The surface this antibody Fv covers is a short, largely helical stretch of a DUF3189 family protein from Alkaliphilus, where two neighbouring phenylalanines and an isoleucine sit among polar and positively charged residues. All structures and binding outcomes here are computed, not measured.

Target sequence: MKYIYVFKKNDYAALLAAYIHLKMDYKHIKTKAIEPMKLFFMGIDHKLNEVYIIKSSCKIKILINILNGLATIFNHSIIIINLSKYDSFFYRINKKELNRSINKRMLEWRL

Starting design: VH: QVQLQESGPGLVKPSQTLSLTCTVSGGSSSSSRSFWSWIRQPPGKGLEWIGVIASSGDTLYSPSLKSRVSISWDTSKNQFSLKLSSVTPADTAVYYCARLEEDEGGVYFAYWGQGTMVTVSS VL: QSALTQPPSVSGTPGQSVTISCAGANNIIEDSDDLSWYQQLPGTAPKLMIYKVSSRPSGIPDRFSGSKSGNTASLTISGLQAEDEADYYCASIHDSFLTVFGTGTKLTVL

The two are predicted to dock like this:
């Protein structure tokens, strides 16, 4: 299974989600500019799922449609996690609430 | 309606720390989605954003001022403060506090204080 | 320099329409709807006129309208009145959580 985290503005949120998914230490994440429209492999989780992040330069819905189309063509099983909720100013400045919200979603998905 | 009022000294000597307080009153001010900002305007010039504080205590500062600026919130007094260290005459400006609101699709300065003039001079 | 550039001044006569532009560097305006406009009357604090590109807060006359095309936002004032004489600023949030004010436009009513 391939998990693909999709975002547009909040590079930190994407890194945080991937680190939590992979059970990596996320307390000292340093945000760097992520090249848009490029799929970045982040690691393999304990259930042998692959974890990716991708920054969109277009509307998120368009990128999701592209990824689903590619998965169908290449017969891959993918799960797309849309992080566009965290592109808001509230979550870009309020890292405490961001961390709480992402951790809550990971528990709900049993990741 | 939410009302904002700046207070503090109108004259500060060079090399000292400029310290201002914004008192928030009226309306429902308890939302976790409210942000509190300082903006300044040198005489005859445009608006310059200084920084913002979220209800969580998280801050973001203008890069040009980051080394000298501190914004803090006092929940017990419903106030937030600006400290700007090592001031020079270039820091002479009208200082505004403002409430920043976000809705889906935008962020904007919904409410402004009346502004307070701070002169930095010997 | 500011990432949001406005003409230093515009003018019009009562009853006319005027448009104030706000040109973004890069894609700051094209990629976001968090652009707002502020009116500053002489000696007063700025007042929110338009948010989310084209939305008017309660109490703002409908002769004030906002739009964007590409990486340029516009504030249009129809039925120009003497009391509209003021400084006008656009503002947006761009990259790394920065709030950016435009360079400002003095509107003169002739």
């Amino acid at each position: 299974m391939k998990y693909i985290y999709v975002f547009k503005k909040n590079d930190y949120a994407a890194l945080l989600a991937a680190y939590i998914h992979l059970k990596m230490d996320y307390k000292h994440i340093k945000t760097k500019a992520i090249e848009p429209m490029k799929l970045f492999f982040m690691g393999i989780d304990h259930k042998l799922n692959e974890v990716y992040i991708i920054k969109s330069s277009c509307k998120i819905k368009i990128l999701i449609n592209i990824l689903n189309g590619l998965a169908t063509i290449f017969n891959h099983s993918i799960i797309i996690i849309n992080l566009s909720k965290y592109d808001s100013f509230f979550y870009r400045i309020n890292k405490k609430e961001l961390n709480r919200s992402i951790n809550k979603r990971m528990l709900e998905w049993r990741l | 309606q939410v009302q904002l009022q700046e207070s503090g000294p109108g004259l500060v000597k060079p090399s000292q720390t400029l310290s201002l307080t914004c008192t928030v009153s009226g309306g429902s001010s308890s939302s976790s989605r409210s942000f509190w900002s300082w903006i300044r305007q040198p005489p005859g010039k445009g608006l310059e954003w200084i920084g913002v504080i979220a209800s969580s205590g998280d801050t973001l500062y203008s890069p040009s001022l980051k080394s000298r600026v501190s914004i803090s919130w006092d929940t017990s007094k419903n106030q937030f403060s600006l400290k700007l260290s090592s001031v020079t005459p270039a820091d002479t400006a009208v200082y505004y506090c403002a409430r920043l609101e976000e809705d889906e699709g935008g962020v904007y300065f919904a409410y402004w204080g009346q502004g307070t003039m701070v002169t930095v001079s010997s | 320099q500011s990432a949001l550039t406005q003409p230093p001044s515009v003018s019009g006569t009562p009853g006319q329409s005027v448009t104030i532009s706000c040109a973004g560097a890069n894609n700051i305006i094209e990629d976001s709807d968090d652009l707002s406009w502020y009116q500053q009357l002489p000696g007063t604090a700025p007042k929110l006129m338009i948010y989310k590109v084209s939305s008017r807060p309660s109490g703002i006359p409908d002769r004030f309208s906002g739009s964007k095309s590409g990486n340029t936002a516009s504030l249009t004032i129809s039925g120009l009145q003497a009391e509209d004489e003021a400084d006008y600023y656009c503002a947006s949030i761009h990259d790394s959580f920065l709030t950016v004010f435009g360079t400002g436009t003095k509107l003169t009513v002739l």

HC and LC mark the binder's heavy and light chains, and numbering is sequential along each chain. At the start, target Phe89 is surrounded by HC Phe35, Leu100, Glu102 and Val107 and by LC Ile93 and Phe97. HC Arg33 lies against target Phe90, and HC Val52 against target Ile93.

## Mutant 1

Q: If we swap in LC D31Q, does the binder hold the target any differently?

A: Not really; predicted binding is about the same. Neither side chain makes a lasting target contact from this CDR-L1 position, so the starting sequence remains the working design.

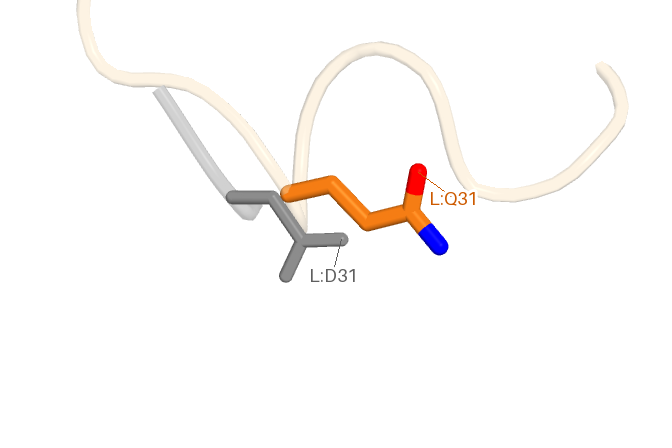
LC D31Q, with the old side chain gray and the new one orange; target residues, blue in the close-ups, are too distant to appear here. Dashes in these pictures mark polar contacts in a single prediction; the text follows the consensus of the predictions, so the two can differ.

## Mutant 2

Q: What does HC S32T/R33D/D58Y do to complex formation?

A: It is predicted to be disfavoured. HC Ser32 grazes target Phe90, HC Arg33 rests on that ring, and HC Asp58 hydrogen-bonds to the backbone of target Lys95. A short aspartate may cover the ring poorly, but the mutant cannot be placed reliably, so the cause is uncertain.

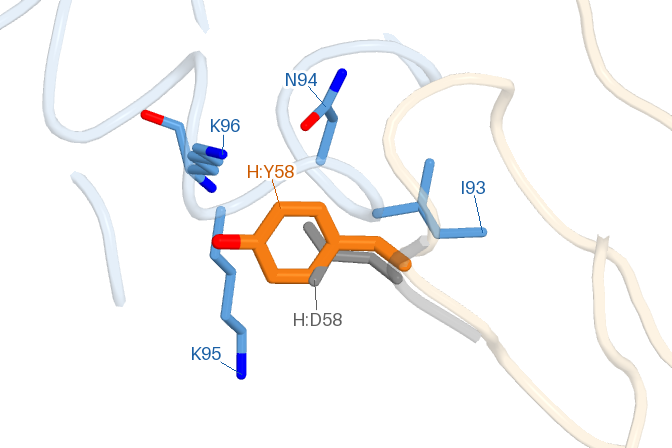
HC D58Y, overlaid on the earlier design's pose, with target Ile93, Asn94, Lys95 and Lys96.

## Mutant 3

Q: Does HC V52T/L60R gain or lose affinity relative to the working design?

A: It loses predicted affinity. In CDR-H2, Val52 packs against target Ile93 and Leu60 brushes it. Making both more polar could suit that hydrocarbon neighbour less well, though there is no dependable model of the new contacts.

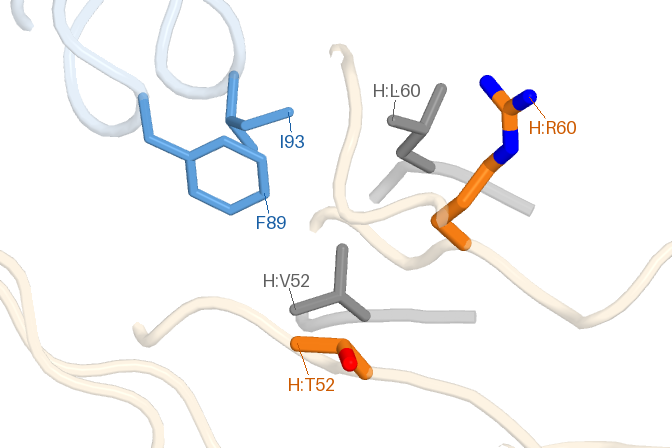
HC V52T/L60R with target Phe89 and Ile93.

## Mutant 4

Q: Does HC D58P change the binder's hold?

A: Yes, it is predicted to loosen. Proline cannot reproduce the aspartate's hydrogen bond to the target Lys95 backbone, and its ring may distort CDR-H2. Without a trustworthy pose, that remains a guess. The working design is still the starting sequence.

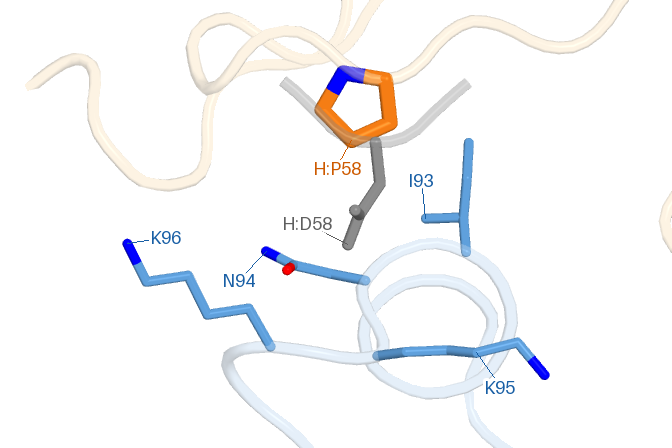
HC D58P with target Ile93 through Lys96.

## Mutant 5

Q: How does HC R33H/E102N with LC I93T affect complex formation?

A: The prediction is unfavourable. All three original residues engage the target's phenylalanine pair: HC Arg33 meets Phe90, LC Ile93 meets Phe89, and HC Glu102 hydrogen-bonds to the backbone of both. Asparagine may be too short to keep those bonds, but the mutant's placement is uncertain and no single mutation can be blamed.

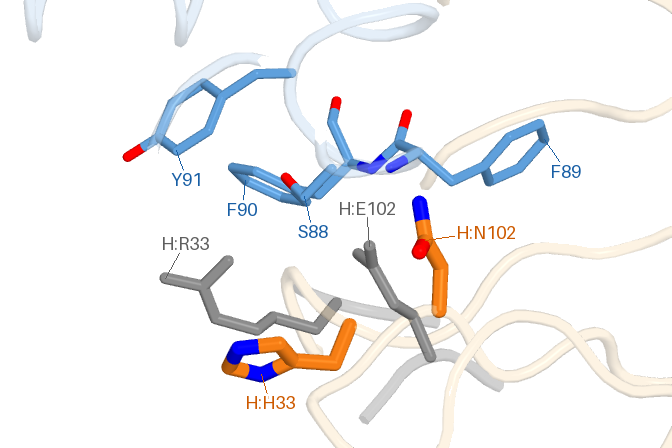
HC R33H/E102N, overlaid on the earlier design's pose, with target Ser88 through Tyr91.

## Mutant 6

Q: Does LC L98T raise or lower affinity?

A: It raises predicted affinity and joins the working design. Neither residue at this CDR-L3 position touches the target steadily, so the effect looks indirect. LC Phe97 gains contact with target Lys9, and HC Val52 with target Phe89. HC Asp58 trades its bond to target Lys95 for packing on Ile93, suggesting that bond is dispensable.

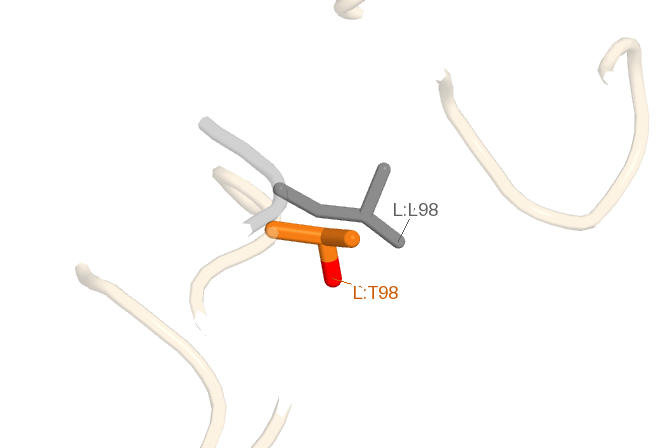
LC L98T, with no target residue near enough to draw.

## Mutant 7

Q: With HC S32D/R33W, does the binder hold on any differently?

A: Yes, its modelled hold weakens, and the pair is dropped. HC Ser32 only skims target Phe90 and Asn94, while HC Arg33 lies along Phe90. Rigid tryptophan may not fit where flexible arginine does, although no reliable structure emerges and the added aspartate could also matter.

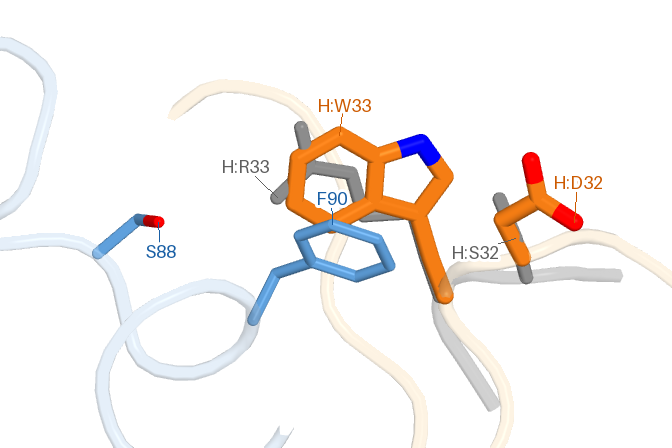
HC S32D/R33W with target Ser88 and Phe90.

## Mutant 8

Q: What happens to complex formation with HC S34Y/G105H and LC H94D?

A: It is predicted to be favoured, and all three are carried forward. None of the old residues contacts the target steadily, and of the new ones only LC Asp94 grazes it, at Lys9. HC Leu60 also picks up target Arg92. Attraction between aspartate and lysine may help, but these contacts explain little.

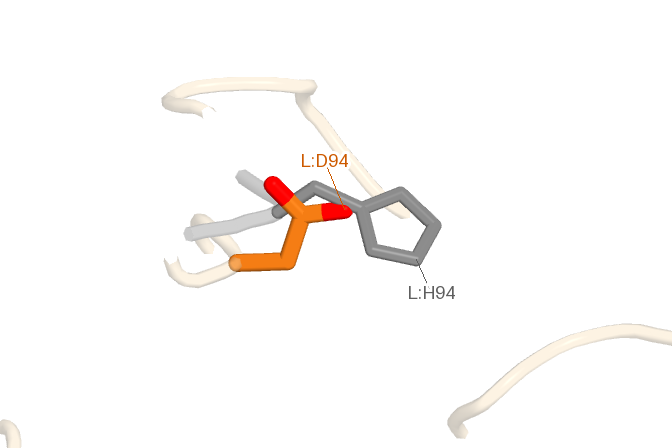
LC H94D, with no target residue close enough to show.

## Mutant 9

Q: Does LC F97P gain or lose affinity?

A: It gains predicted affinity and is kept. The CDR-L3 phenylalanine spreads across target Lys9, Asn10, Asp87, Ser88, Phe89 and Arg92, whereas proline settles on Phe89, Arg92 and Ile93. The contact between HC Leu60 and target Arg92 goes, as does a salt bridge from LC Asp31 to target Lys8. A compact ring that stiffens the loop may suit this hydrophobic patch well enough to outweigh those losses.

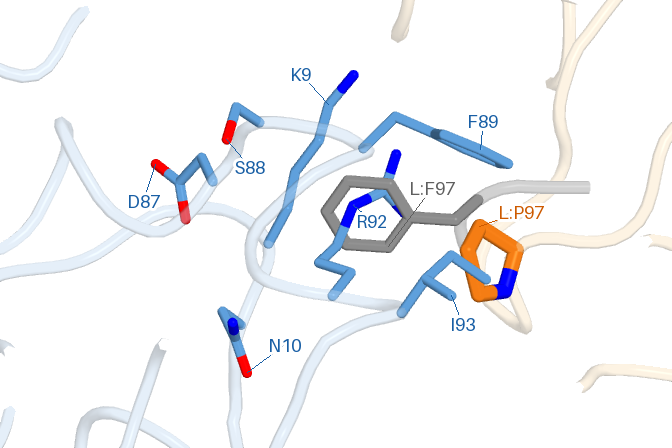
LC F97P with target residues including Lys9, Phe89, Arg92 and Ile93.

## Mutant 10

Q: If we swap in HC F35W, does the hold change?

A: Yes, it is expected to slip, so the working design stays put. Both rings reach from CDR-H1 to target Phe89 and Phe90, so the contacts do not explain the loss. The larger tryptophan may simply crowd the site.

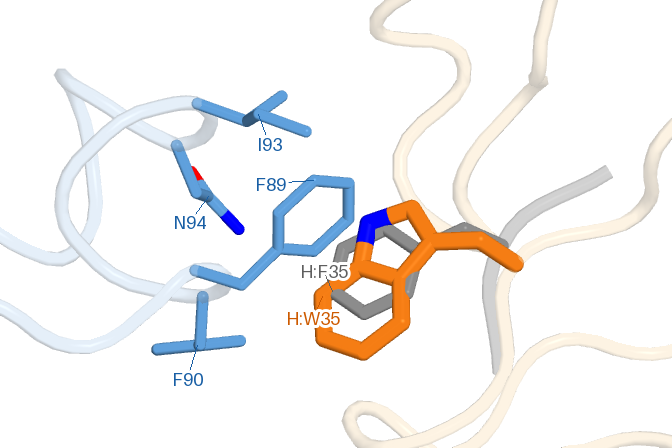
HC F35W with target Phe89, Phe90, Ile93 and Asn94.

## Mutant 11

Q: What is the effect of HC F35G/A54Y/D58A/G106A on complex formation?

A: It is predicted to be favoured, and this becomes the working design. HC Gly35 gives up packing on target Phe89 and Phe90. Meanwhile HC Tyr54 covers target Phe90, Ile93 and Asn94, where alanine hardly reached the last two. HC Ala58 keeps the aspartate's packing on target Ile93 and Asn94, and HC position 106 stays out of contact.

Elsewhere, HC Val52 and Leu60 meet target Phe89, and HC His105 hydrogen-bonds to the target Ser84 backbone. In effect, an aromatic ring moves from CDR-H1 to CDR-H2, perhaps fitting the helix better, though the credit belongs to the set.

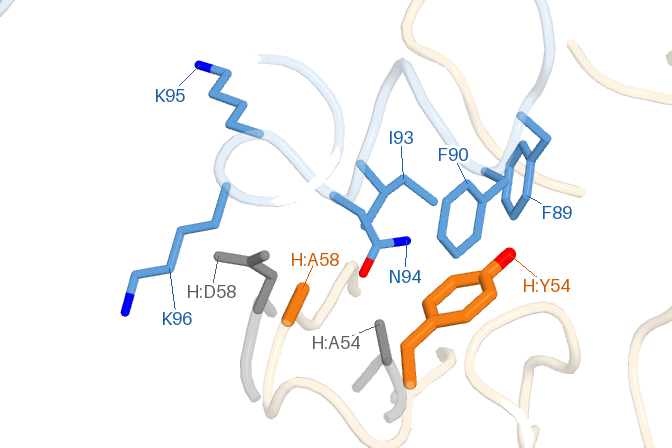
HC A54Y/D58A with target residues including Phe89, Phe90, Ile93 and Asn94.

## Mutant 12

Q: Does affinity rise or fall with HC L60K and LC I93S?

A: Computed affinity rises, and both mutations stay. HC Lys60 keeps leucine's contact with target Ile93 but leaves Phe89, while LC Ser93 still touches target Phe89 as isoleucine did. That ring gains framework HC Trp49 and loses HC Val52, and LC Pro97 regains target Ile93. Removing two branched side chains may let the phenylalanine settle against the tryptophan.

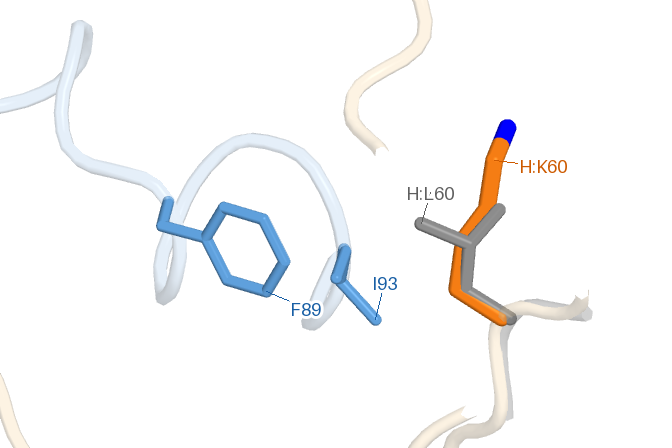
HC L60K with target Phe89 and Ile93.

## Mutant 13

Q: Does HC Y54L alter the binder's hold?

A: Yes, it loses hold in the prediction, so tyrosine stays. Leucine retains target Phe90 and Ile93 but misses Asn94. Target Phe90 exchanges HC Arg33 for HC Leu100 and Glu102, and target Phe89 loses HC Trp49. Tyrosine's long, flat side chain seems to offer something that hydrophobicity alone does not.

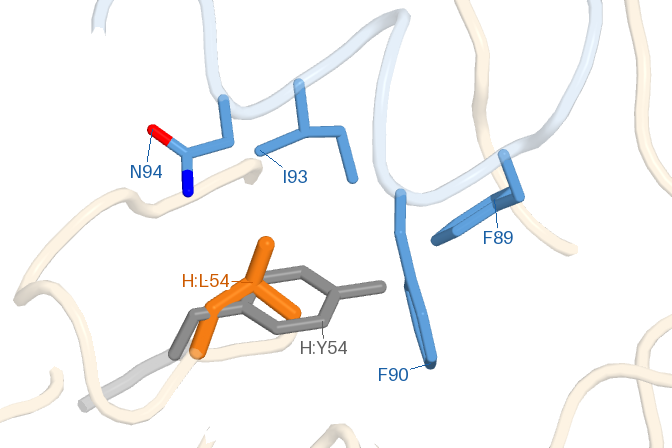
HC Y54L with target Phe89, Phe90, Ile93 and Asn94.

## Mutant 14

Q: How does complex formation respond to HC R33K/Y54V with LC P97V?

A: It is predicted to be strongly disfavoured, and none is kept. HC Arg33 packs against target Phe90 and Tyr91 and hydrogen-bonds to the latter; lysine, despite the same charge, merely brushes target Phe89. HC Val54 touches target Phe89 and Phe90 but abandons Ile93 and Asn94, while LC Val97 keeps proline's partners. HC Glu102 loses its bond to the target Phe90 backbone and gains a salt bridge with target Arg92. Together these changes suggest a shifted, poorer fit.

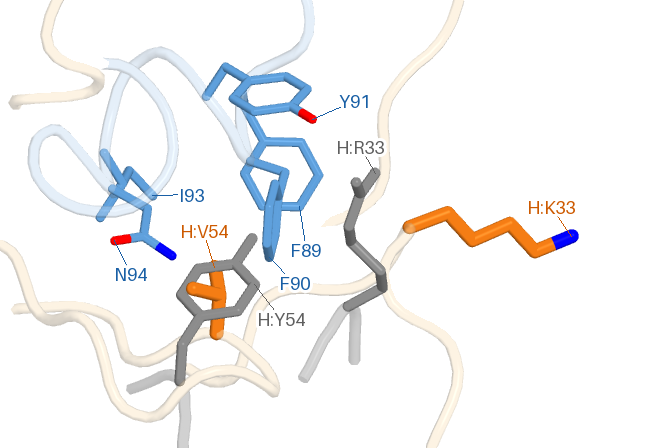
HC R33K/Y54V with target Phe89, Phe90, Tyr91, Ile93 and Asn94.

## Mutant 15

Q: Does HC Y54L/H105E gain or lose affinity against the working design?

A: It loses a great deal of predicted affinity and is set aside. HC Leu54 again misses target Asn94. HC His105 bonds to the target Ser84 backbone and rests on Lys85 and Ser88, whereas glutamate finds no stable partner. The drop exceeds that of Y54L alone, implicating H105E, perhaps because glutamate cannot donate a hydrogen bond as histidine can.

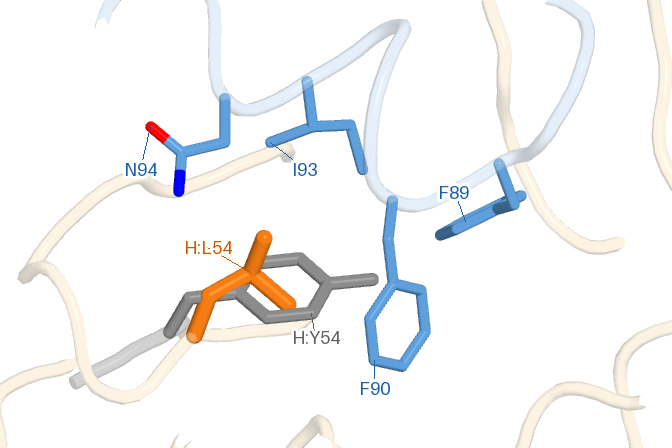
HC Y54L beside target Phe89, Phe90, Ile93 and Asn94.

## The resulting design

Mutant 12 is the overall best, with far better predicted binding than the start and a confidently modelled interface. It carries HC S34Y/F35G/A54Y/D58A/L60K/G105H/G106A and LC I93S/H94D/F97P/L98T.

Final design: VH: QVQLQESGPGLVKPSQTLSLTCTVSGGSSSSSRYGWSWIRQPPGKGLEWIGVIYSSGATKYSPSLKSRVSISWDTSKNQFSLKLSSVTPADTAVYYCARLEEDEHAVYFAYWGQGTMVTVSS VL: QSALTQPPSVSGTPGQSVTISCAGANNIIEDSDDLSWYQQLPGTAPKLMIYKVSSRPSGIPDRFSGSKSGNTASLTISGLQAEDEADYYCASSDDSPTTVFGTGTKLTVL

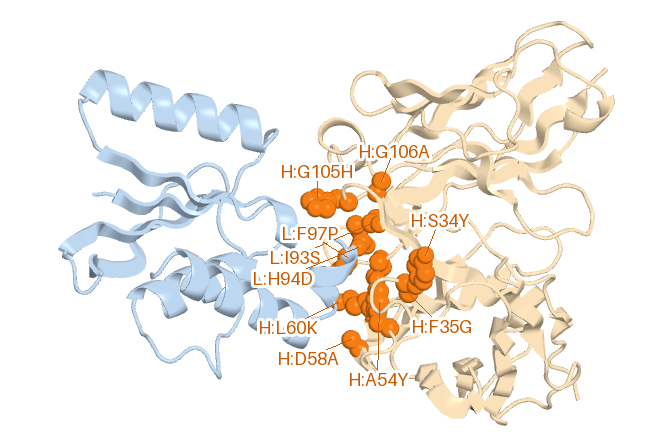
The whole final complex, with the target pale blue, the binder pale orange and side chains that differ from the start as orange spheres.

The predictions favour a close-fitting pocket for target Phe89, lined by HC Trp49, Leu100 and Val107 and the compact LC Ser93 and Pro97. Beside it, they favour an aromatic HC Tyr54 spanning target Phe90, Ile93 and Asn94. Hydrogen bonds frame this core: HC Arg33 to target Tyr91, HC Ser56 to target Asn94, HC Glu102 to the backbone of target Phe89 and Phe90, and HC His105 to that of target Ser84.

They disfavour smaller aliphatic residues at HC 54, tryptophan at HC 35, proline at HC 58 and glutamate at HC 105. Every mutant replacing HC Arg33 also fares worse, though always alongside other mutations, so keeping that arginine is the cautious reading of the predictions.